The starting design was a 116-residue nanobody (VHH) directed at a bacterial XRE family transcriptional regulator. All structures and outcomes described here were computed with a structure prediction model rather than measured, and real binding may differ.

Target sequence: MGLKPSYKPLEITLIRKDKTKTDLKRDLKISPATLAKMSKGENVALSVLISICEYLECKMDEVIELVEDKETPTE

Starting nanobody: QLQLVESGGGLVQAGGSLRLSCTASGSIYLMGWFRQGPGKEREFVAVIDWSDGSTNYVDSVKGRFTISRDNAKNTLYLQMNSLKSEDTAVYYCAASQSSLQGLEYWGKGTRVTVSS

Modelled complex:
């Protein structure tokens, strides 16, 4: 079983809170490279996720979830 | 430049229904509805993921409002049932064209008035 991150919860949470990625860059100093990793479903530092949760006043499951990596065979 | 055009607003009695439409001029990643009632801040209503059709709603409209899309017409809908006076607002269509861009494109809004 292969799992990878999905940041769709973050996108929904930003919408619900009327915030944007520009707000994350400006207020949390999150680099464009880190945001690009999130857009691609790649790993980012846990410290980044923690700072986002504090900023949006939300829980981890409102920022990240684990989804099946369909390129990884199930065995 | 993505353009969004809303329609379908109007005056309706409490308990009634309306359907809002929003036509987009280009590609869509996420699309949704916000509203701003008199003297209130703009609030989230609903959003749909254009690729898989998954939806998210503010709790106050769950079971009463349904967001949907028609890919062929590039059109977003909001079916509003069991309308209450507190649903009175200007409803805005909003969209993004790619991941983590947020809803960067906004329509001009359509007014919904629910009379009691």

Residues are numbered sequentially along each chain, not by an antibody scheme. The nanobody sat mainly against the target helix carrying Glu11, Ile12, Ile15 and Arg16. Binder residues Phe34, Phe44 and Leu103 gathered around Ile15, while Asn56 and Tyr57 hydrogen-bonded to Arg16, and Tyr29, Ser99 and Leu100 engaged Glu11. Salt bridges flanked this patch, joining binder Asp49 to target Lys8 and binder Arg42 to target Asp18. Each step made one change to the incumbent, the best design so far.

## Step 1: Gln101Glu

Binder Gln101, which only grazed target Lys21, became glutamate. Computed binding held level, and the starting design remained the incumbent. Glu101 formed a salt bridge with Lys21, but the attraction may have done little more than repay the cost of drawing both charges out of water.

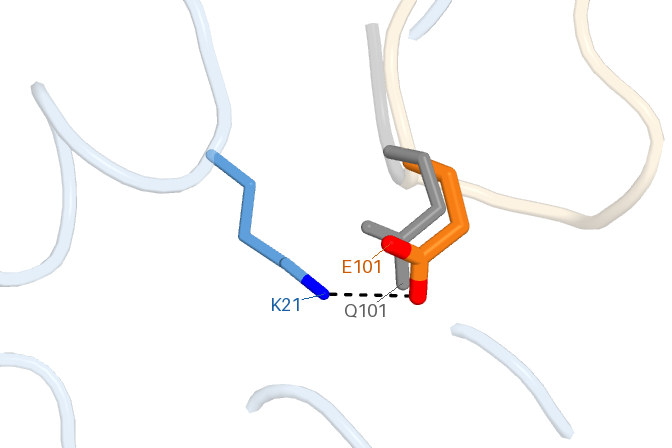
Gln101Glu beside target Lys21, with the old side chain gray, the new one orange and the target residue blue. The close-ups each come from a single predicted structure, whose polar contacts are dashed; the text follows the consensus of the predictions, so the two can differ.

## Step 2: Leu103Trp

Tryptophan replaced binder Leu103, which rested against target Ile15. The change was predicted to diminish binding and was dropped. The complex could not be modelled reliably, so crowding by the large indole ring is only a possible explanation.

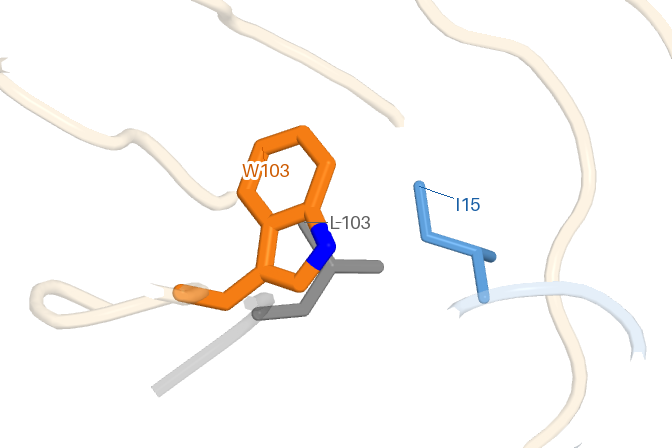
Leu103Trp, shown with target Ile15.

## Step 3: Leu103Tyr

The same leucine on target Ile15 was next exchanged for tyrosine. Computed binding went down, and leucine stayed. Again no dependable arrangement emerged. Together, the two results suggested that rigid aromatic rings fit this position poorly.

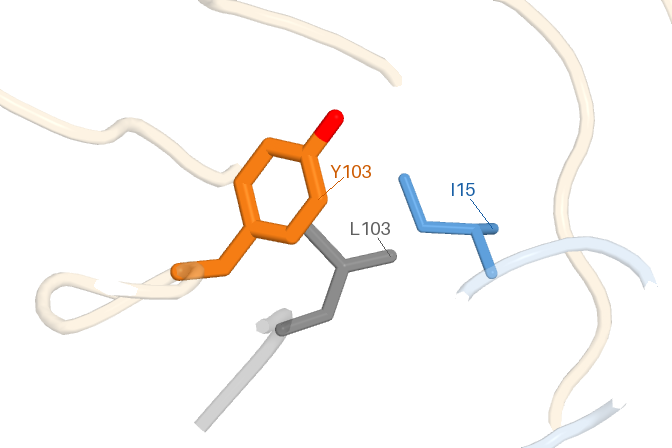
Leu103Tyr, shown with target Ile15.

## Step 4: Leu100Gln

Binder Leu100 lay against target Leu10, Glu11, Met38 and Ser39, with a backbone hydrogen bond to Glu11. Changing it to glutamine left predicted binding about the same, and the incumbent stood. Gln100 hydrogen-bonded to Ser39, binder Val47 met target Ile12, and binder Ser99 traded contacts at Glu11 and Ser39 for a backbone hydrogen bond to target Lys21. These adjustments may have offset the lost packing.

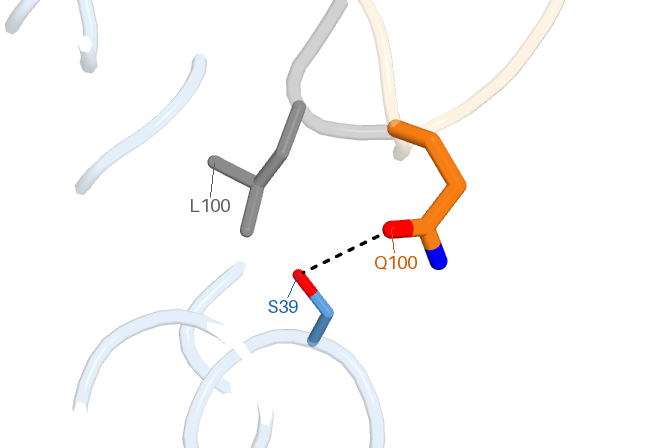
Leu100Gln and target Ser39, with the old binder laid onto the new pose.

## Step 5: Leu100His

Histidine then took the place of Leu100 on that same target patch. Computed binding was essentially unchanged, so leucine was retained. His100 only brushed target Lys21 and Ser39, while binder Ser99 again switched to Lys21. The loop seemed able to compensate by settling differently.

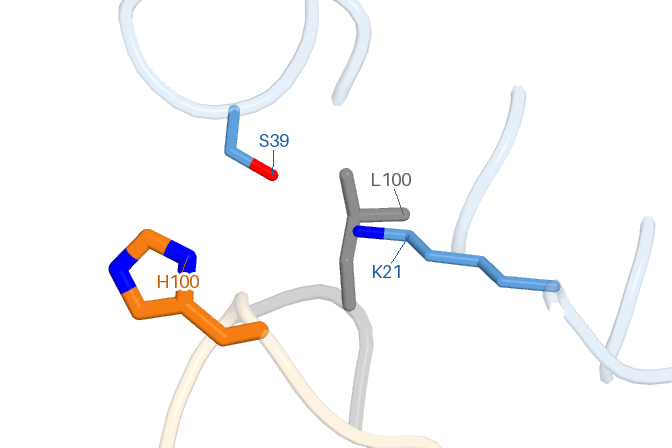
Leu100His with target Lys21 and Ser39, the old binder superimposed on the new pose.

## Step 6: Gln101Ile

Binder Gln101, in marginal contact with target Lys21, became isoleucine. This was predicted to make little difference and was not kept. Ile101 scarcely reached Lys21 either. Binder Phe34 gained contact with target Asp18, while Ser99 lost its bond to Glu11 and its packing against Ser39. The side chain at 101 appeared to matter little.

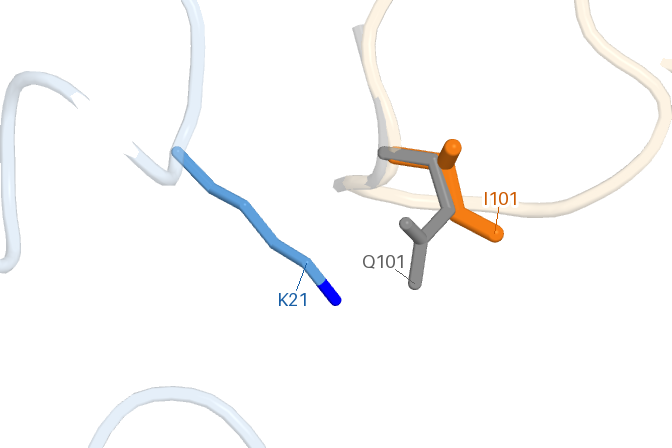
Gln101Ile near target Lys21.

## Step 7: Tyr29Leu

Binder Tyr29 leaned on target Glu11 and hydrogen-bonded to it. With leucine there, computed binding stayed about level, and tyrosine was retained. Leu29 hardly met Glu11, and binder Ser99 stopped packing against target Ser39. New contacts from binder Val47 to Ile12 and Ile15, and from Phe34 to Asp18, perhaps made up the difference.

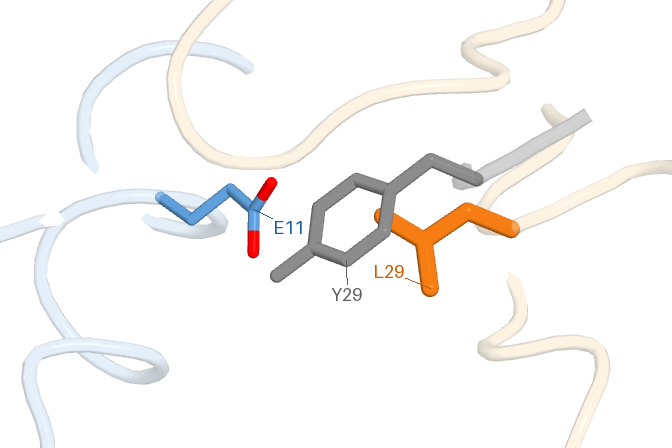
Tyr29Leu near target Glu11.

## Step 8: Val47Gly

Binder Val47, lightly touching target Ile12 and Ile15, was reduced to glycine. Computed binding went down sharply, and the change was discarded. No trustworthy model of the complex resulted. Valine's faint contacts did not explain so large a loss, though it may have supported the surrounding nanobody framework.

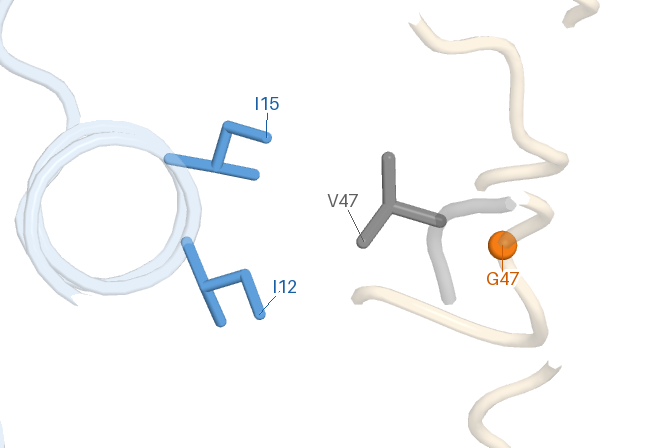
Val47Gly with target Ile12 and Ile15.

## Step 9: Asp49Arg

Arginine reversed the charge of binder Asp49, the salt-bridge partner of target Lys8. The change was predicted to boost binding greatly, and this variant became the incumbent. Arg49 lay along Lys8, hydrogen-bonded to its backbone and formed a salt bridge with target Glu11. Binder Leu30 and Val47 closed onto Ile15 and Phe34 onto Asp18, although Ser99 lost its Glu11 bond and Ser39 packing. Reaching Glu11 and tightening the hydrophobic patch probably outweighed repulsion from the nearby lysine.

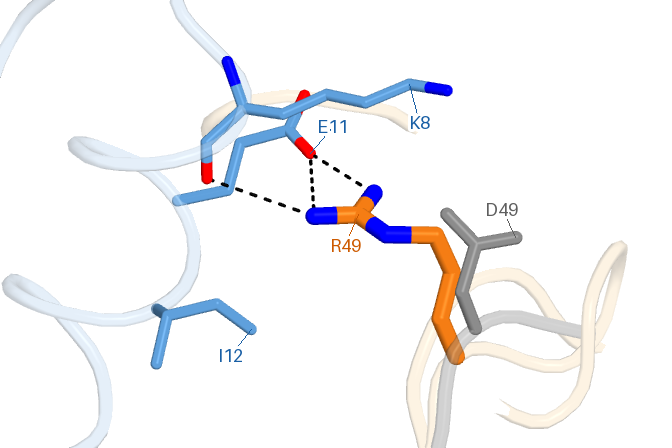
Asp49Arg with target Lys8, Glu11 and Ile12.

## Step 10: Arg49Thr

Binder Arg49, spanning target Lys8 and Glu11, was shortened to threonine. Computed binding went down steeply, so arginine stayed. Thr49 still touched and hydrogen-bonded to Lys8, which also gained binder Asp52 and Ser54 as partners. However, the Glu11 salt bridge vanished, as did the incumbent's backbone-to-backbone hydrogen bond between binder Gln101 and target Lys21. Extra bonds to Lys8 were apparently no substitute.

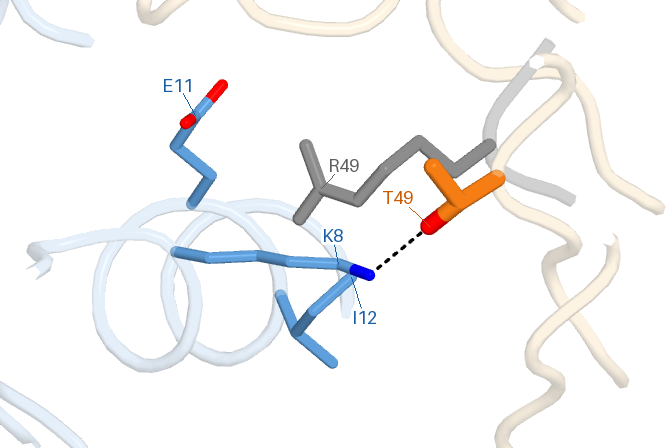
Arg49Thr with target Lys8, Glu11 and Ile12.

## Step 11: Gly102Trp

Binder Gly102 skimmed target Ile15, Lys19, Thr20 and Lys21. Tryptophan in its place was predicted to diminish binding severely and was rejected. Trp102 pressed against target Glu11, Leu14, Ile15, Thr20 and Lys21, but binder Leu30, Phe34 and Leu100 lost contact with Ile15, Asp18 and Leu10, respectively. The ring likely acted as a wedge, making its own contacts at the expense of others.

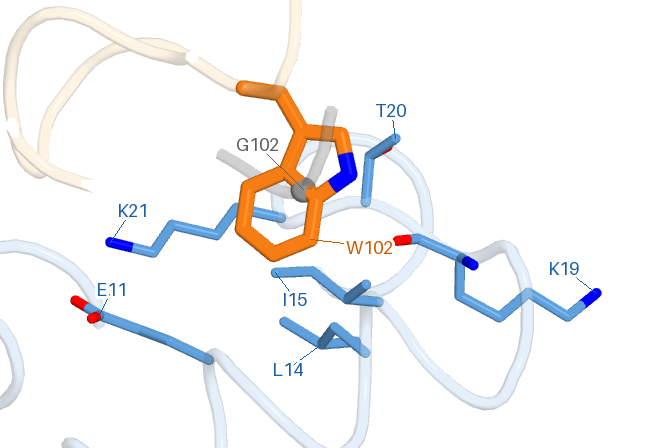
Gly102Trp among target Glu11, Leu14, Ile15, Lys19, Thr20 and Lys21.

## Step 12: Arg49Gln

Glutamine replaced binder Arg49 at target Lys8 and Glu11. Computed binding went down by a wide margin, leaving the incumbent in place. Gln49 rested on Lys8, and binder Asp52 paired with that lysine, but the Glu11 salt bridge and the Gln101 bond to Lys21 were lost. As with threonine, polarity seemed insufficient without arginine's reach and charge.

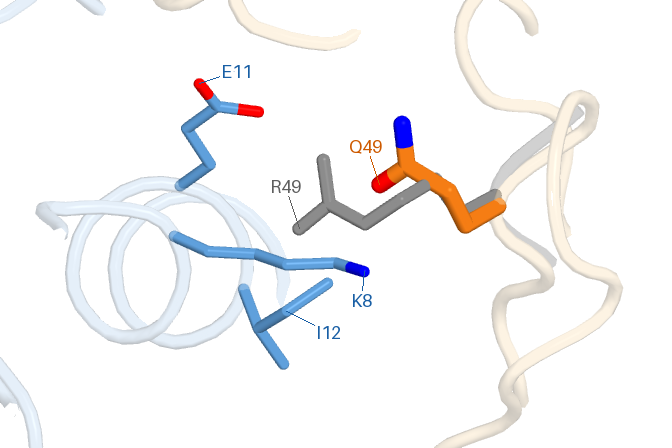
Arg49Gln with target Lys8, Glu11 and Ile12.

## Step 13: Leu100Phe

Binder Leu100, still nestled against target Leu10, Glu11, Met38 and Ser39, became phenylalanine. This was predicted to diminish binding and was not carried forward. Phe100 reached target Tyr7 and made a backbone hydrogen bond to Glu11 but left Met38, and binder Gln101 lost its bond to Lys21. The larger ring may have displaced the loop.

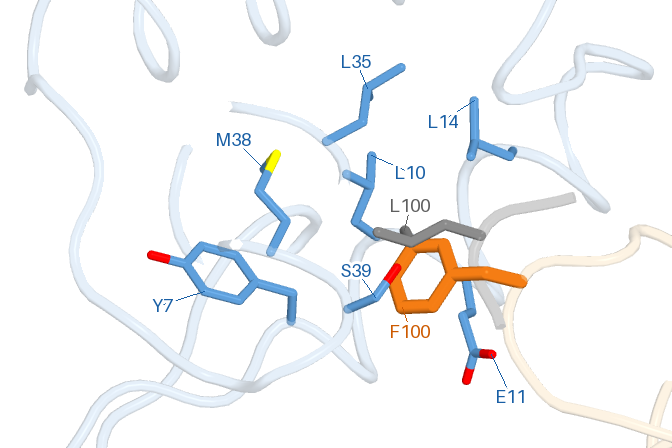
Leu100Phe among target Tyr7, Leu10, Glu11, Leu14, Leu35, Met38 and Ser39.

## Step 14: Val47Ile

Binder Val47, now seated against target Ile15, was enlarged to isoleucine. Computed binding went down sharply, and valine stayed. Ile47 touched both Ile12 and Ile15, yet binder Leu30 came off Ile15, Phe34 came off Asp18, and Gln101 lost its Lys21 bond. One extra carbon was seemingly enough to prop the surfaces apart.

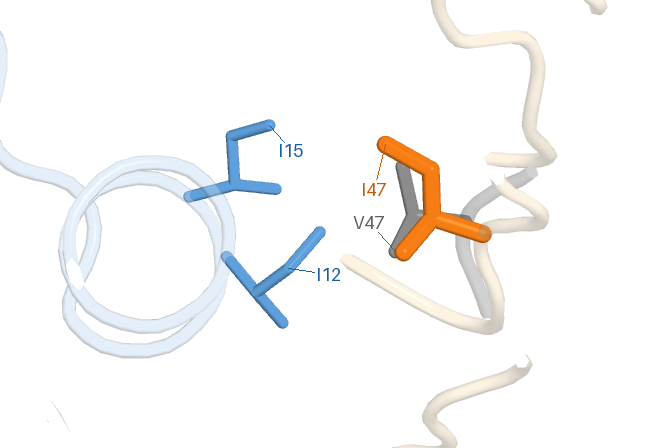
Val47Ile with target Ile12 and Ile15.

## Step 15: Ser99Arg

Binder Ser99, which hydrogen-bonded to target Ser39 in the incumbent, became arginine. Computed binding went up, and the change joined Arg49 in a new incumbent. Arg99 lay against target Glu11, formed a salt bridge with it and hydrogen-bonded to the backbone of Ser39. The long, positive side chain probably helped by engaging both sites at once.

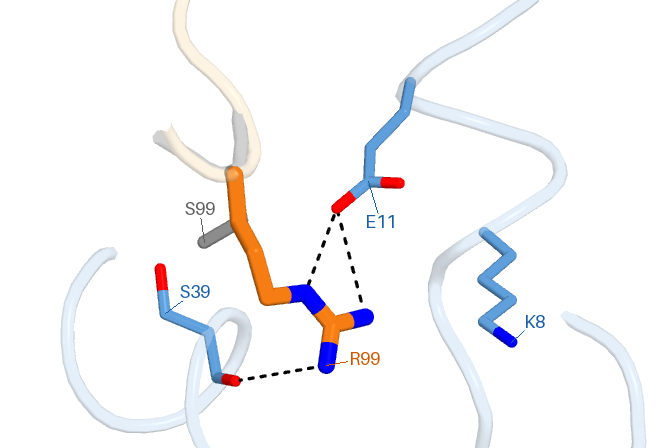
Ser99Arg with target Lys8, Glu11 and Ser39.

## Step 16: Leu103Met

Methionine replaced binder Leu103 against target Ile15. The change was predicted to boost binding and entered the incumbent. Met103 touched the same residue, so the contacts alone did not explain the gain. A flexible, unbranched chain may fit Ile15 more comfortably than leucine or the aromatic rings.

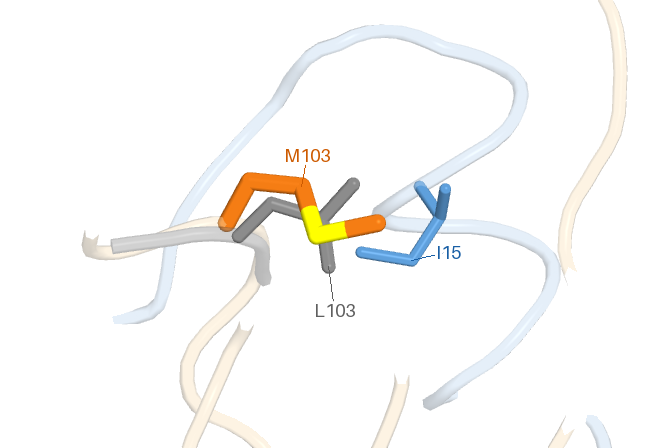
Leu103Met, shown with target Ile15.

## Step 17: Gly102Asn

Binder Gly102, just within reach of target Leu14, Ile15, Lys19 and Thr20, became asparagine. Computed binding went down heavily, and glycine was kept. Asn102 met Thr20, but packing was lost between binder Phe34 and Asp18, Val47 and Ile15, and Arg99 and Glu11. Like tryptophan, it suggested that this spot had little room for a side chain.

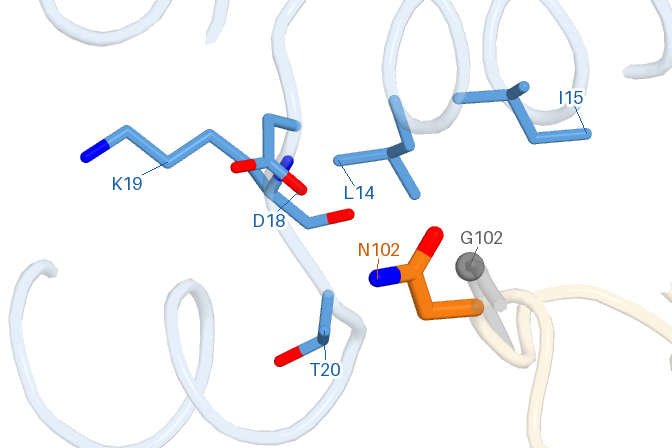
Gly102Asn among target Leu14, Ile15, Asp18, Lys19 and Thr20.

## The resulting design

The best design carried Asp49Arg/Ser99Arg/Leu103Met. Its predicted binding was far above that of the start, and its interface was modelled with confidence.

Final nanobody: QLQLVESGGGLVQAGGSLRLSCTASGSIYLMGWFRQGPGKEREFVAVIRWSDGSTNYVDSVKGRFTISRDNAKNTLYLQMNSLKSEDTAVYYCAASQSRLQGMEYWGKGTRVTVSS

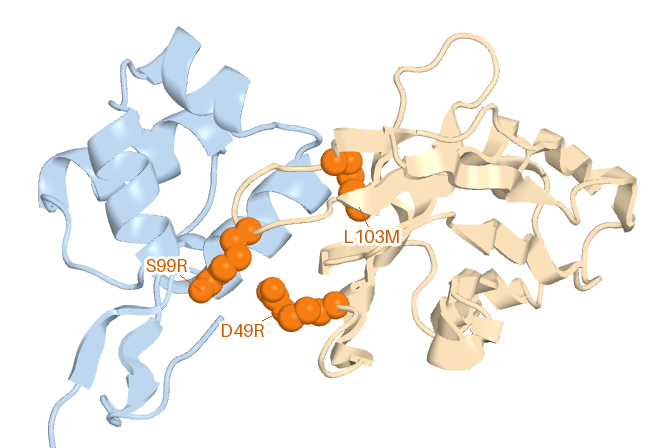
The whole final complex, with the target pale blue, the binder pale orange and the side chains that differ from the start as orange spheres.

Against this target, the predictions favor long, positive side chains that reach Glu11, supplied by arginine at binder positions 49 and 99. They also favor a closely fitted hydrophobic surface around target Ile15, formed by binder Leu30, Phe34, Phe44, Val47 and a flexible Met103. Around that core, binder Arg42 pairs with target Asp18 and binder Asn56 and Tyr57 bond to target Arg16, though these positions were never varied.

The better designs also join the backbones of binder Gln101 and target Lys21. Positions 29 and 101 tolerated the changes tried in the starting design, as position 100 did polar residues. The predictions argue against aromatic rings at 103, phenylalanine at 100, shorter neutral or acidic residues at 49, shrinking or enlarging Val47, and replacing Gly102. Above all, they disfavor bulk that gains a local contact while loosening the fit around the target helix.